Tuning a minibinder against an Azohydromonas c-type cytochrome

The target is a c-type cytochrome from Azohydromonas: MNVRVSLVAAVAATIAALGTPVHAAAQEVKTDLYTVVDGNKVDPKTLAGFRAWRQANCAACHGANQEGLAGPSLIERMKVLTREQFNQVVLEGRIERGMPPHKQAPVVVENLDAIYAYLKGRSDGAIKTARVTAIE

The starting design is a helical minibinder of 63 residues: MTELERRFFDFLDEALKDKDITIAQLYKKFLKWAKENGAEGLEQYRLTMTIFMVYPLFKAAQQ

Predicted structure:
């Protein structure tokens, strides 16, 4: 009737690693304007577009994620602008609507096609984040 | 602050005494001022950007 049992359960809990890493295949979206890998890695031209967008401080009016601020959402506007209309609006501005002309800014003029590719990729949903890096 | 920048802020102060001035009217006045004061190229662009950044603040302050 009296049992004293010292039980030292040696627990060698071998915890298998929480699963092996899942190797997701790279997700590539390629158009005649841009190539995007994994939603945030882009071709060299599109990367130059992101850099020019930042250097020109377009985010001050359009928001850091192009969502709109004092200026309209570029996510929405790029859906309806042709390339020619985009070029005209950026270079000449829309003075009465508070968009300045950028035709005297070398960083904008020299990178206009690149900025278009970057913003179109954002608007298309192919580029998932405002910040992008180079395709490795 | 450069002499050109000082003259620009004097211009802006005077132009914004018209509480109903539109951005288009302000920009037109600025282009005339810029020509008369030799503000060209990148300097004109910097002052242009200043106008478009200040004007919304000016209108907001009236409300």
């Amino acid at each position: 009737m009296n049992v004293r049992v010292s039980l030292v359960a040696a627990v060698a809990a071998t915890i298998a690693a929480l699963g092996t890493p899942v190797h997701a295949a790279a997700q590539e979206v390629k158009t005649d304007l841009y190539t995007v890998v994994d939603g945030n890695k882009v071709d060299p031209k599109t990367l130059a577009g992101f850099r020019a967008w930042r250097q020109a401080n377009c985010a001050a009016c359009h928001g850091a994620n192009q969502e709109g601020l004092a200026g309209p959402s570029l996510i929405e506007r790029m859906k309806v602008l042709t390339r020619e209309q985009f070029n005209q609006v950026v270079l000449e501005g829309r003075i009465e609507r508070g968009m300045p002309p950028h035709k005297q800014a070398p960083v904008v003029v020299e990178n206009l096609d690149a900025i278009y590719a970057y913003l179109k990729g954002r608007s298309d949903g192919a580029i998932k984040t405002a910040r992008v890096t180079a395709i490795e | 602050m450069t002499e050109l920048e000082r003259r620009f802020f004097d211009f802006l102060d005077e132009a914004l005494k018209d509480k109903d001035i539109t951005i288009a009217q302000l920009y037109k006045k600025f282009l005339k001022w810029a020509k008369e004061n030799g503000a060209e190229g990148l300097e004109q662009y910097r002052l242009t950007m200043t106008i478009f950044m200040v004007y919304p603040l000016f209108k907001a302050a009236q409300q």

The site centres on a target loop carrying G98, M99, P100, P101, H102, Q104 and A105. Helical residues flank it, I95 and E96 at one end and P106 and V107 at the other, while Q55, A56, N57, A60 and C61 form a neighbouring patch.

From the binder's second helix, I23 initially rests against target E96, and Y27 against I95 and P101. From its third helix, L42 meets target P106, Q44 hydrogen-bonds to Q104, and Y45 hydrogen-bonds to H102 while lying against H102 and A105. Further along, binder M49 touches target P100 and H102, and F52 covers I95, G98, M99 and P100.

All structures and outcomes here are computed, with none measured in an assay. Each mutant is built from and compared with the working design, the best one so far.

Are Q44E and Y45D together tolerated without loss of affinity?

Prediction: Yes, and modelled affinity even improves. Binder E44 gives up the glutamine's hydrogen bond to target Q104 and leans against that residue instead. D45 keeps the tyrosine's contacts with target H102 and A105 and adds packing and a hydrogen bond with Q104. Elsewhere, binder I23 loses its packing with target E96, and M49 with P100. A compact carboxylate plausibly suits the donor groups of histidine and glutamine, though neither swap can be credited alone. Both enter the working design.

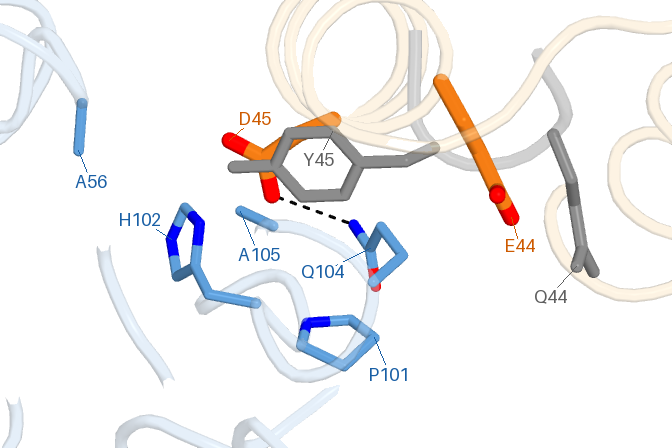
Y45D and Q44E beside target A56, P101, H102, Q104 and A105, with old side chains gray, new ones orange and target residues blue. Dashes in these pictures mark polar contacts in a single prediction; a bond that most other predictions lack is treated as absent in the text.

How would Y27H with L42D change the binder's engagement with the target?

Prediction: Computed engagement weakens sharply. The smaller H27 still reaches target P101 but loses I95. Binder L42 only grazes target Q55, Q104, P106 and V107, whereas D42 settles against V107. Uncovering an isoleucine and placing a charge beside a valine could both be costly. Neither swap is kept.

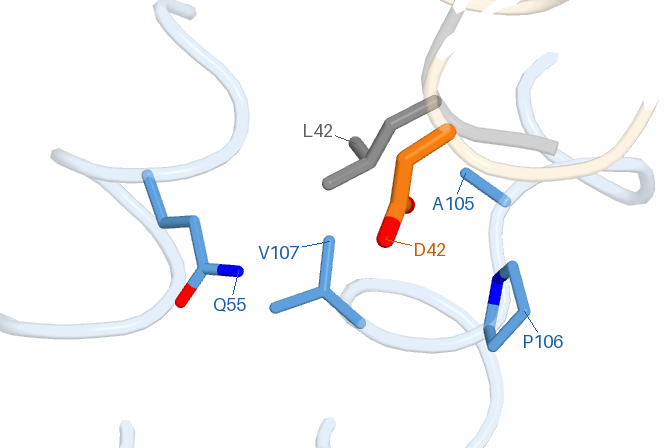
L42D with target Q55, A105, P106 and V107.

In which direction does F52Y shift affinity for the target?

Prediction: Downward, with a large expected drop. Binder F52 lies across target I95, G98, M99 and P100, a mostly nonpolar surface. Tyrosine adds only a hydroxyl, which may find neither room nor a hydrogen-bond partner there. The mutant cannot be placed reliably on the target, so that remains an inference. F52 stays.

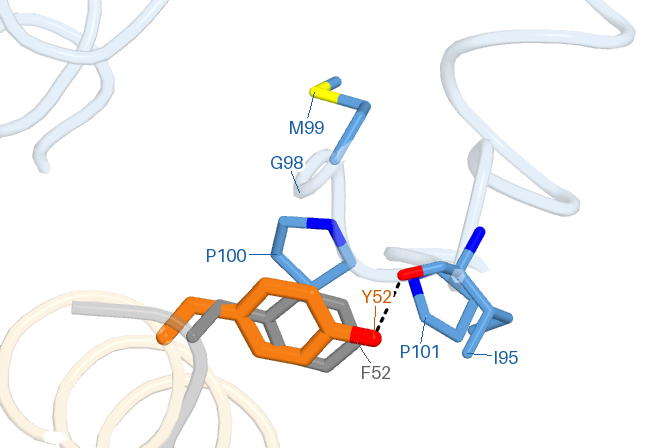
F52Y with target I95, G98, M99, P100 and P101.

Does I23H make the binder bind the target better?

Prediction: No, it is predicted to bind far worse. In the working design, binder I23 sits against target I95, one aliphatic side chain on another. Histidine is flatter and more polar, probably a poor match for that neighbour, although no dependable complex emerges to show its contacts. I23 is retained.

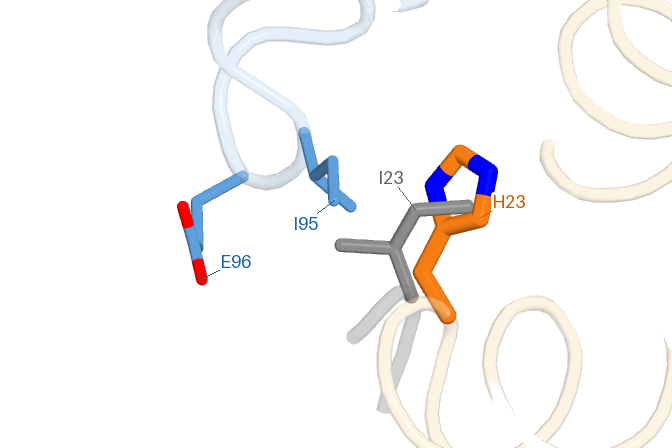
I23H near target I95 and E96.

Do L42I and F52Y leave binding intact?

Prediction: No, they severely impair modelled binding. The binder's placement becomes uncertain, so neither the light contacts of L42 nor the broad ones of F52 can be followed into the mutant. F52Y alone already causes a large loss and could account for this one, leaving the effect of the differently branched I42 unknown. Both swaps are dropped.

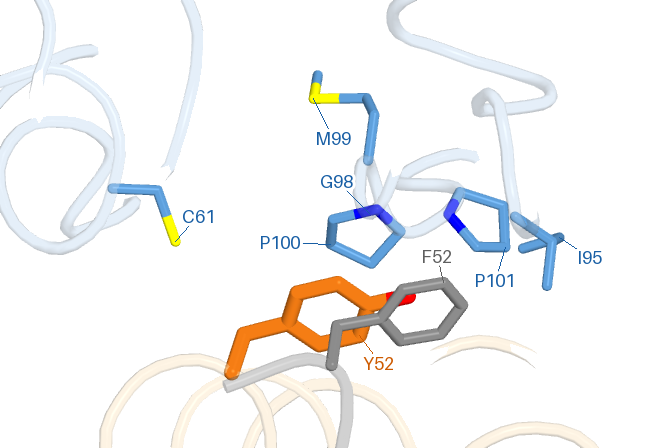
F52Y among target C61, I95, G98, M99, P100 and P101.

Is T48N tolerated without loss of affinity?

Prediction: No, computed affinity falls. T48, on the binder's third helix, brushes target P100, P101 and Q104, while N48 brushes only the prolines. Binder R46 gains a hydrogen bond to the backbone of target Q55, yet the mutant still fares worse. A polar amide may be a poor neighbour for proline rings. The working design is unchanged.

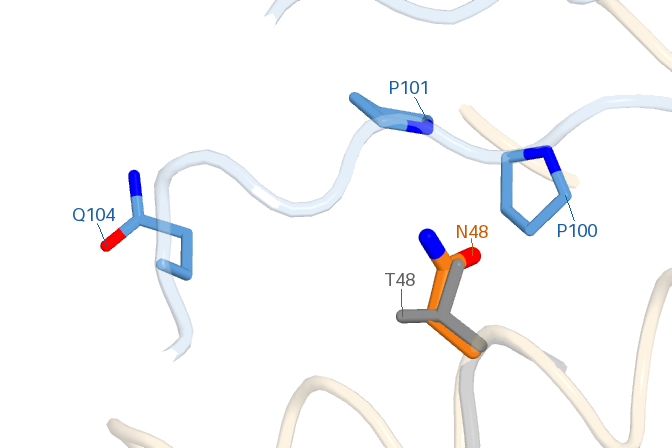
T48N beside target P100, P101 and Q104.

How would L42F change the binder's engagement with the target?

Prediction: It weakens the expected engagement. Like leucine, F42 skims target Q55, Q104 and P106, but it no longer reaches V107, and binder D45 loses its packing against target H102. The bulkier ring may nudge this part of the third helix out of position without gaining a firm contact itself. L42 stays.

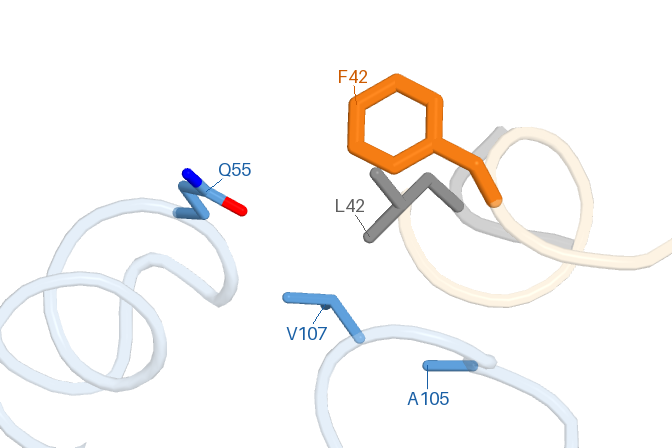
L42F with target Q55, A105 and V107.

Which way do Y27V and T48S shift affinity?

Prediction: Downward, and modelled affinity drops steeply. Both swaps shrink a binder side chain. Valine removes the ring spanning target I95 and P101, and serine removes a methyl group near target P100, P101 and Q104. Lost nonpolar cover is a reasonable guess, but the mutant has no trustworthy bound arrangement and the two effects cannot be separated. Neither is carried forward.

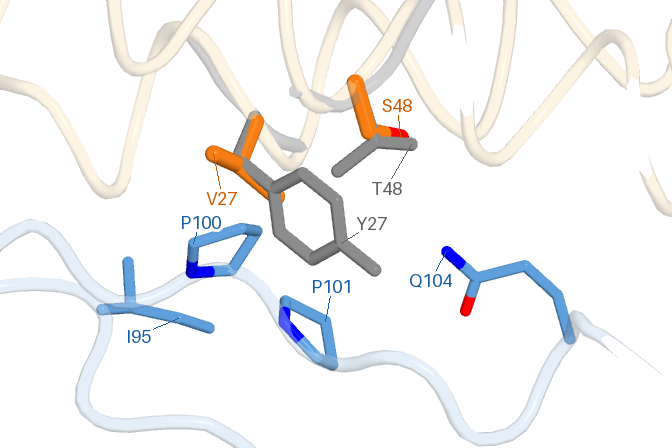
Y27V and T48S laid onto the earlier design's pose, with target I95, P100, P101 and Q104.

Does T48I make the binder bind the target better?

Prediction: Yes, predicted binding goes up. Where threonine makes only glancing contacts, binder I48 packs against target Q104. Isoleucine keeps the branching near the backbone but trades the hydroxyl for a larger hydrocarbon group. Considered alongside T48N, this suggests that the position favors nonpolar bulk. I48 joins E44 and D45 in the working design.

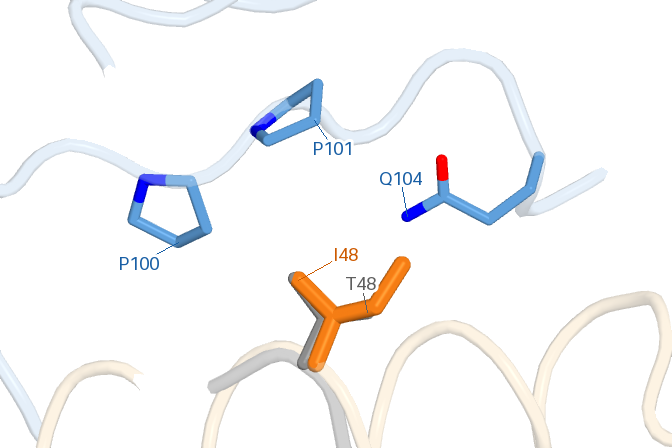
T48I beside target P100, P101 and Q104.

Does Y27W leave binding intact?

Prediction: No, it greatly impairs computed binding. Binder W27 touches target I95 and P101 just as tyrosine does, and binder M53 even gains a contact with target A60. The contacts do not explain this loss, a reminder that touching the same residues need not mean fitting them equally well. Y27 remains.

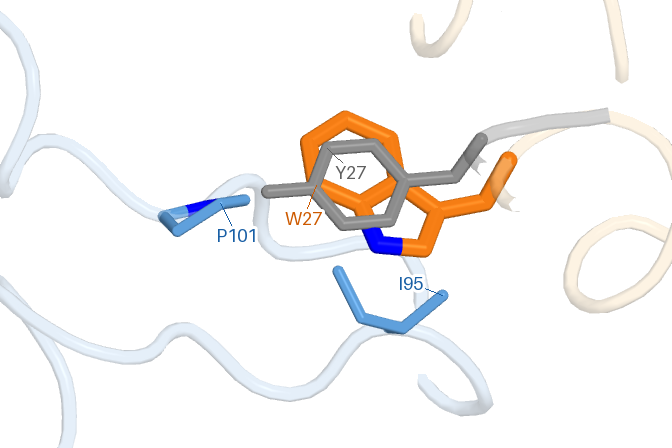
Y27W with target I95 and P101.

Is I48Q tolerated without loss of affinity?

Prediction: No, much of the predicted affinity is lost. Binder Q48 lies against target P100 and hydrogen-bonds to Q104 and the backbone of P101. However, the isoleucine's packing against target Q104 disappears, as does that of binder D45. An amide must shed water to enter an interface, and the new bonds may not repay that cost and the lost packing. I48 is kept.

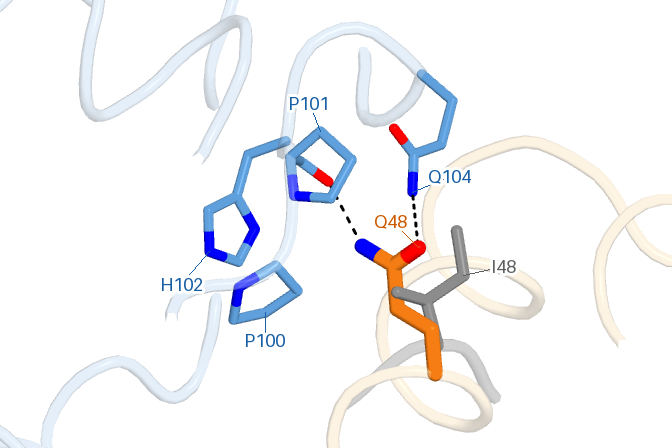
I48Q among target P100, P101, H102 and Q104.

How would D45V change the binder's engagement with the target?

Prediction: Modelled engagement becomes far weaker. Binder D45 hydrogen-bonds to target H102 and Q104 while nestling against both and A105. Valine is similar in size, but its side chain cannot form hydrogen bonds. That is the likely cause, though the mutant's position is too uncertain to inspect. The swap is discarded.

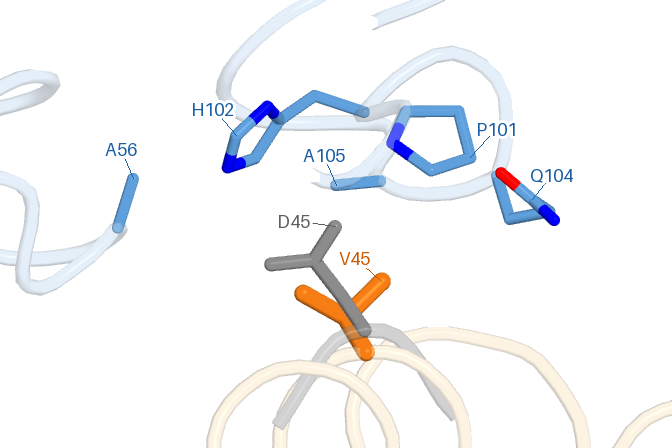
D45V with target A56, P101, H102, Q104 and A105.

In which direction does D45K shift affinity?

Prediction: Downward, with a heavy loss expected. Lysine replaces a short, negative hydrogen-bond acceptor with a long, positive donor beside target H102 and Q104, and no reliable binding mode results. Aspartate and the original tyrosine can both accept a hydrogen bond through their side chains, while valine and lysine cannot, which may be what matters here. D45 stays.

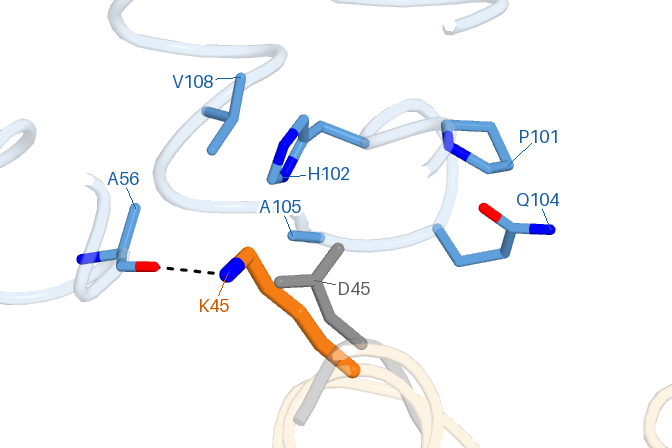
D45K with target A56, P101, H102, Q104, A105 and V108.

Does E44D make the binder bind the target better?

Prediction: No, computed binding is much worse. The charge is the same, but the side chain is one methylene shorter. Binder E44 rests on target Q104, whereas D44 makes no lasting target contact, and neighbouring D45 loses its packing with target H102. Reach therefore seems important at this position, and E44 is retained.

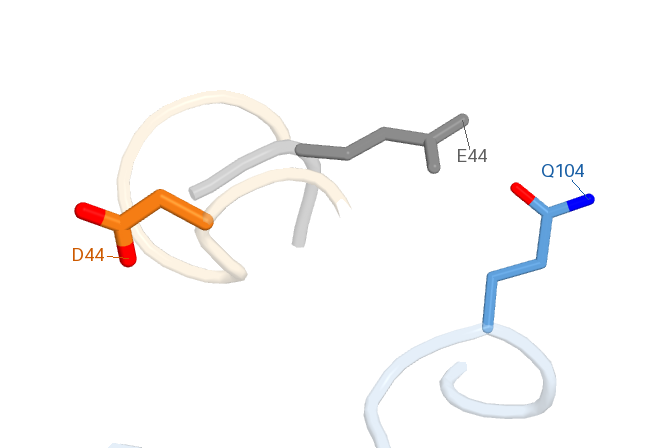
E44D near target Q104.

Do F58W and A60K leave binding intact?

Prediction: Yes, modelled binding is essentially untouched. Both positions lie late in the binder's third helix, and neither holds a consistent contact with the target before or after. The larger ring and added charge presumably fall outside the interface. With no clear gain, the working design keeps F58 and A60.

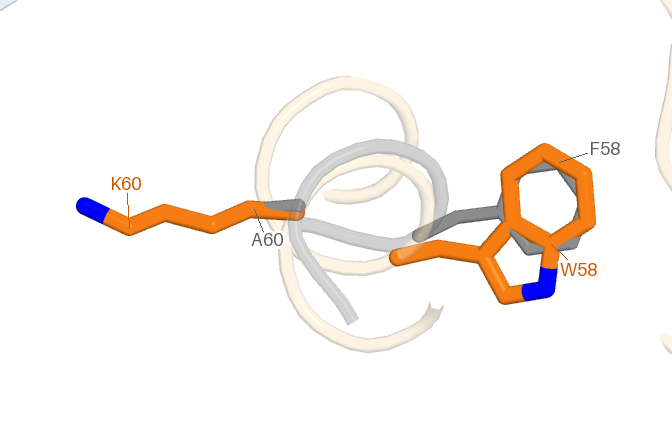
F58W and A60K on the binder, with no target residue close enough to draw.

Are I23L and F52E tolerated without loss of affinity?

Prediction: No, expected affinity falls a long way. Binder I23 at this stage only grazes target I95 and E96, and leucine preserves its nonpolar character. E52 puts a carboxylate where an aromatic ring covers target I95, G98, M99 and P100. That seems the likelier cause, but neither swap is tested alone and the mutant's contacts cannot be established. Both are set aside.

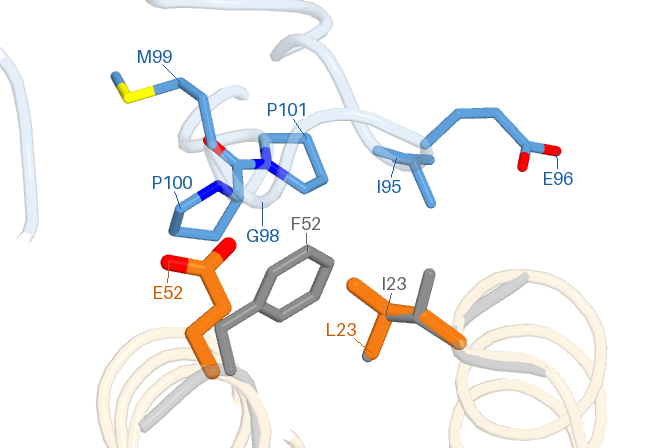
F52E and I23L laid onto the earlier design's pose, with target I95, E96, G98, M99, P100 and P101.

How would A24R change the binder's engagement with the target?

Prediction: It strengthens the computed engagement. A24, on the binder's second helix, scarcely reaches target I95 and E96. R24 lies against I95 and forms a salt bridge with E96. Arginine appears to suit both neighbours, offering a hydrocarbon stem to the isoleucine and a positive tip to the glutamate. The swap is kept.

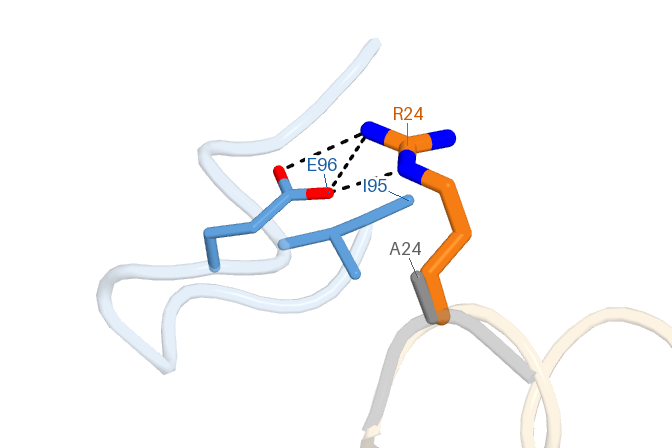
A24R beside target I95 and E96.

The best design overall carries A24R, Q44E, Y45D and T48I. Its interface is confidently modelled, and it is predicted to bind far better than the starting design.

Its sequence is: MTELERRFFDFLDEALKDKDITIRQLYKKFLKWAKENGAEGLEEDRLIMTIFMVYPLFKAAQQ

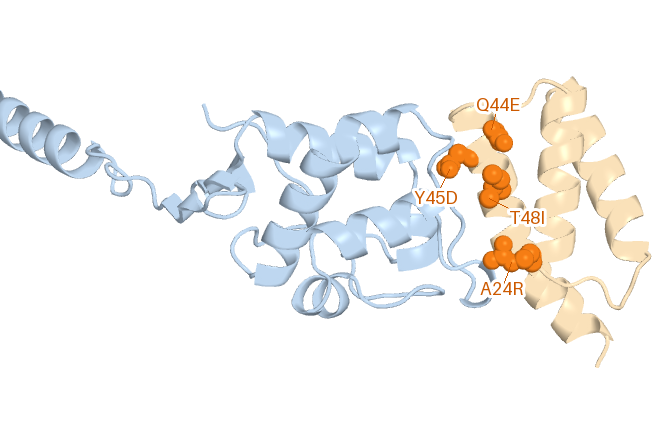
The whole final complex, with the target pale blue, the binder pale orange and the side chains that differ from the start as orange spheres.

The predictions favor a binder that covers the nonpolar surface between target I95 and P101 with closely matched side chains. Binder F52 spans target I95, G98, M99, P100 and P101, Y27 bridges I95 and P101, and I23 rests on I95. Tyrosine at binder position 52, tryptophan at 27 and histidine at 23 each bring a large predicted loss. At the edge of this patch, a long, positive side chain at binder position 24 can engage both target I95 and E96.

Around target H102 and Q104, the predictions favor a short hydrogen-bond acceptor at binder position 45, the reach of glutamate at 44 and a branched nonpolar residue at 48. In the final complex, binder R46 also hydrogen-bonds to the backbone of target Q55, and binder M49 lies against target N57 and H102. The computed outcomes argue against valine or lysine at binder position 45, the shorter acid at 44, phenylalanine in place of leucine at 42, and amides at 48, even when they add hydrogen bonds.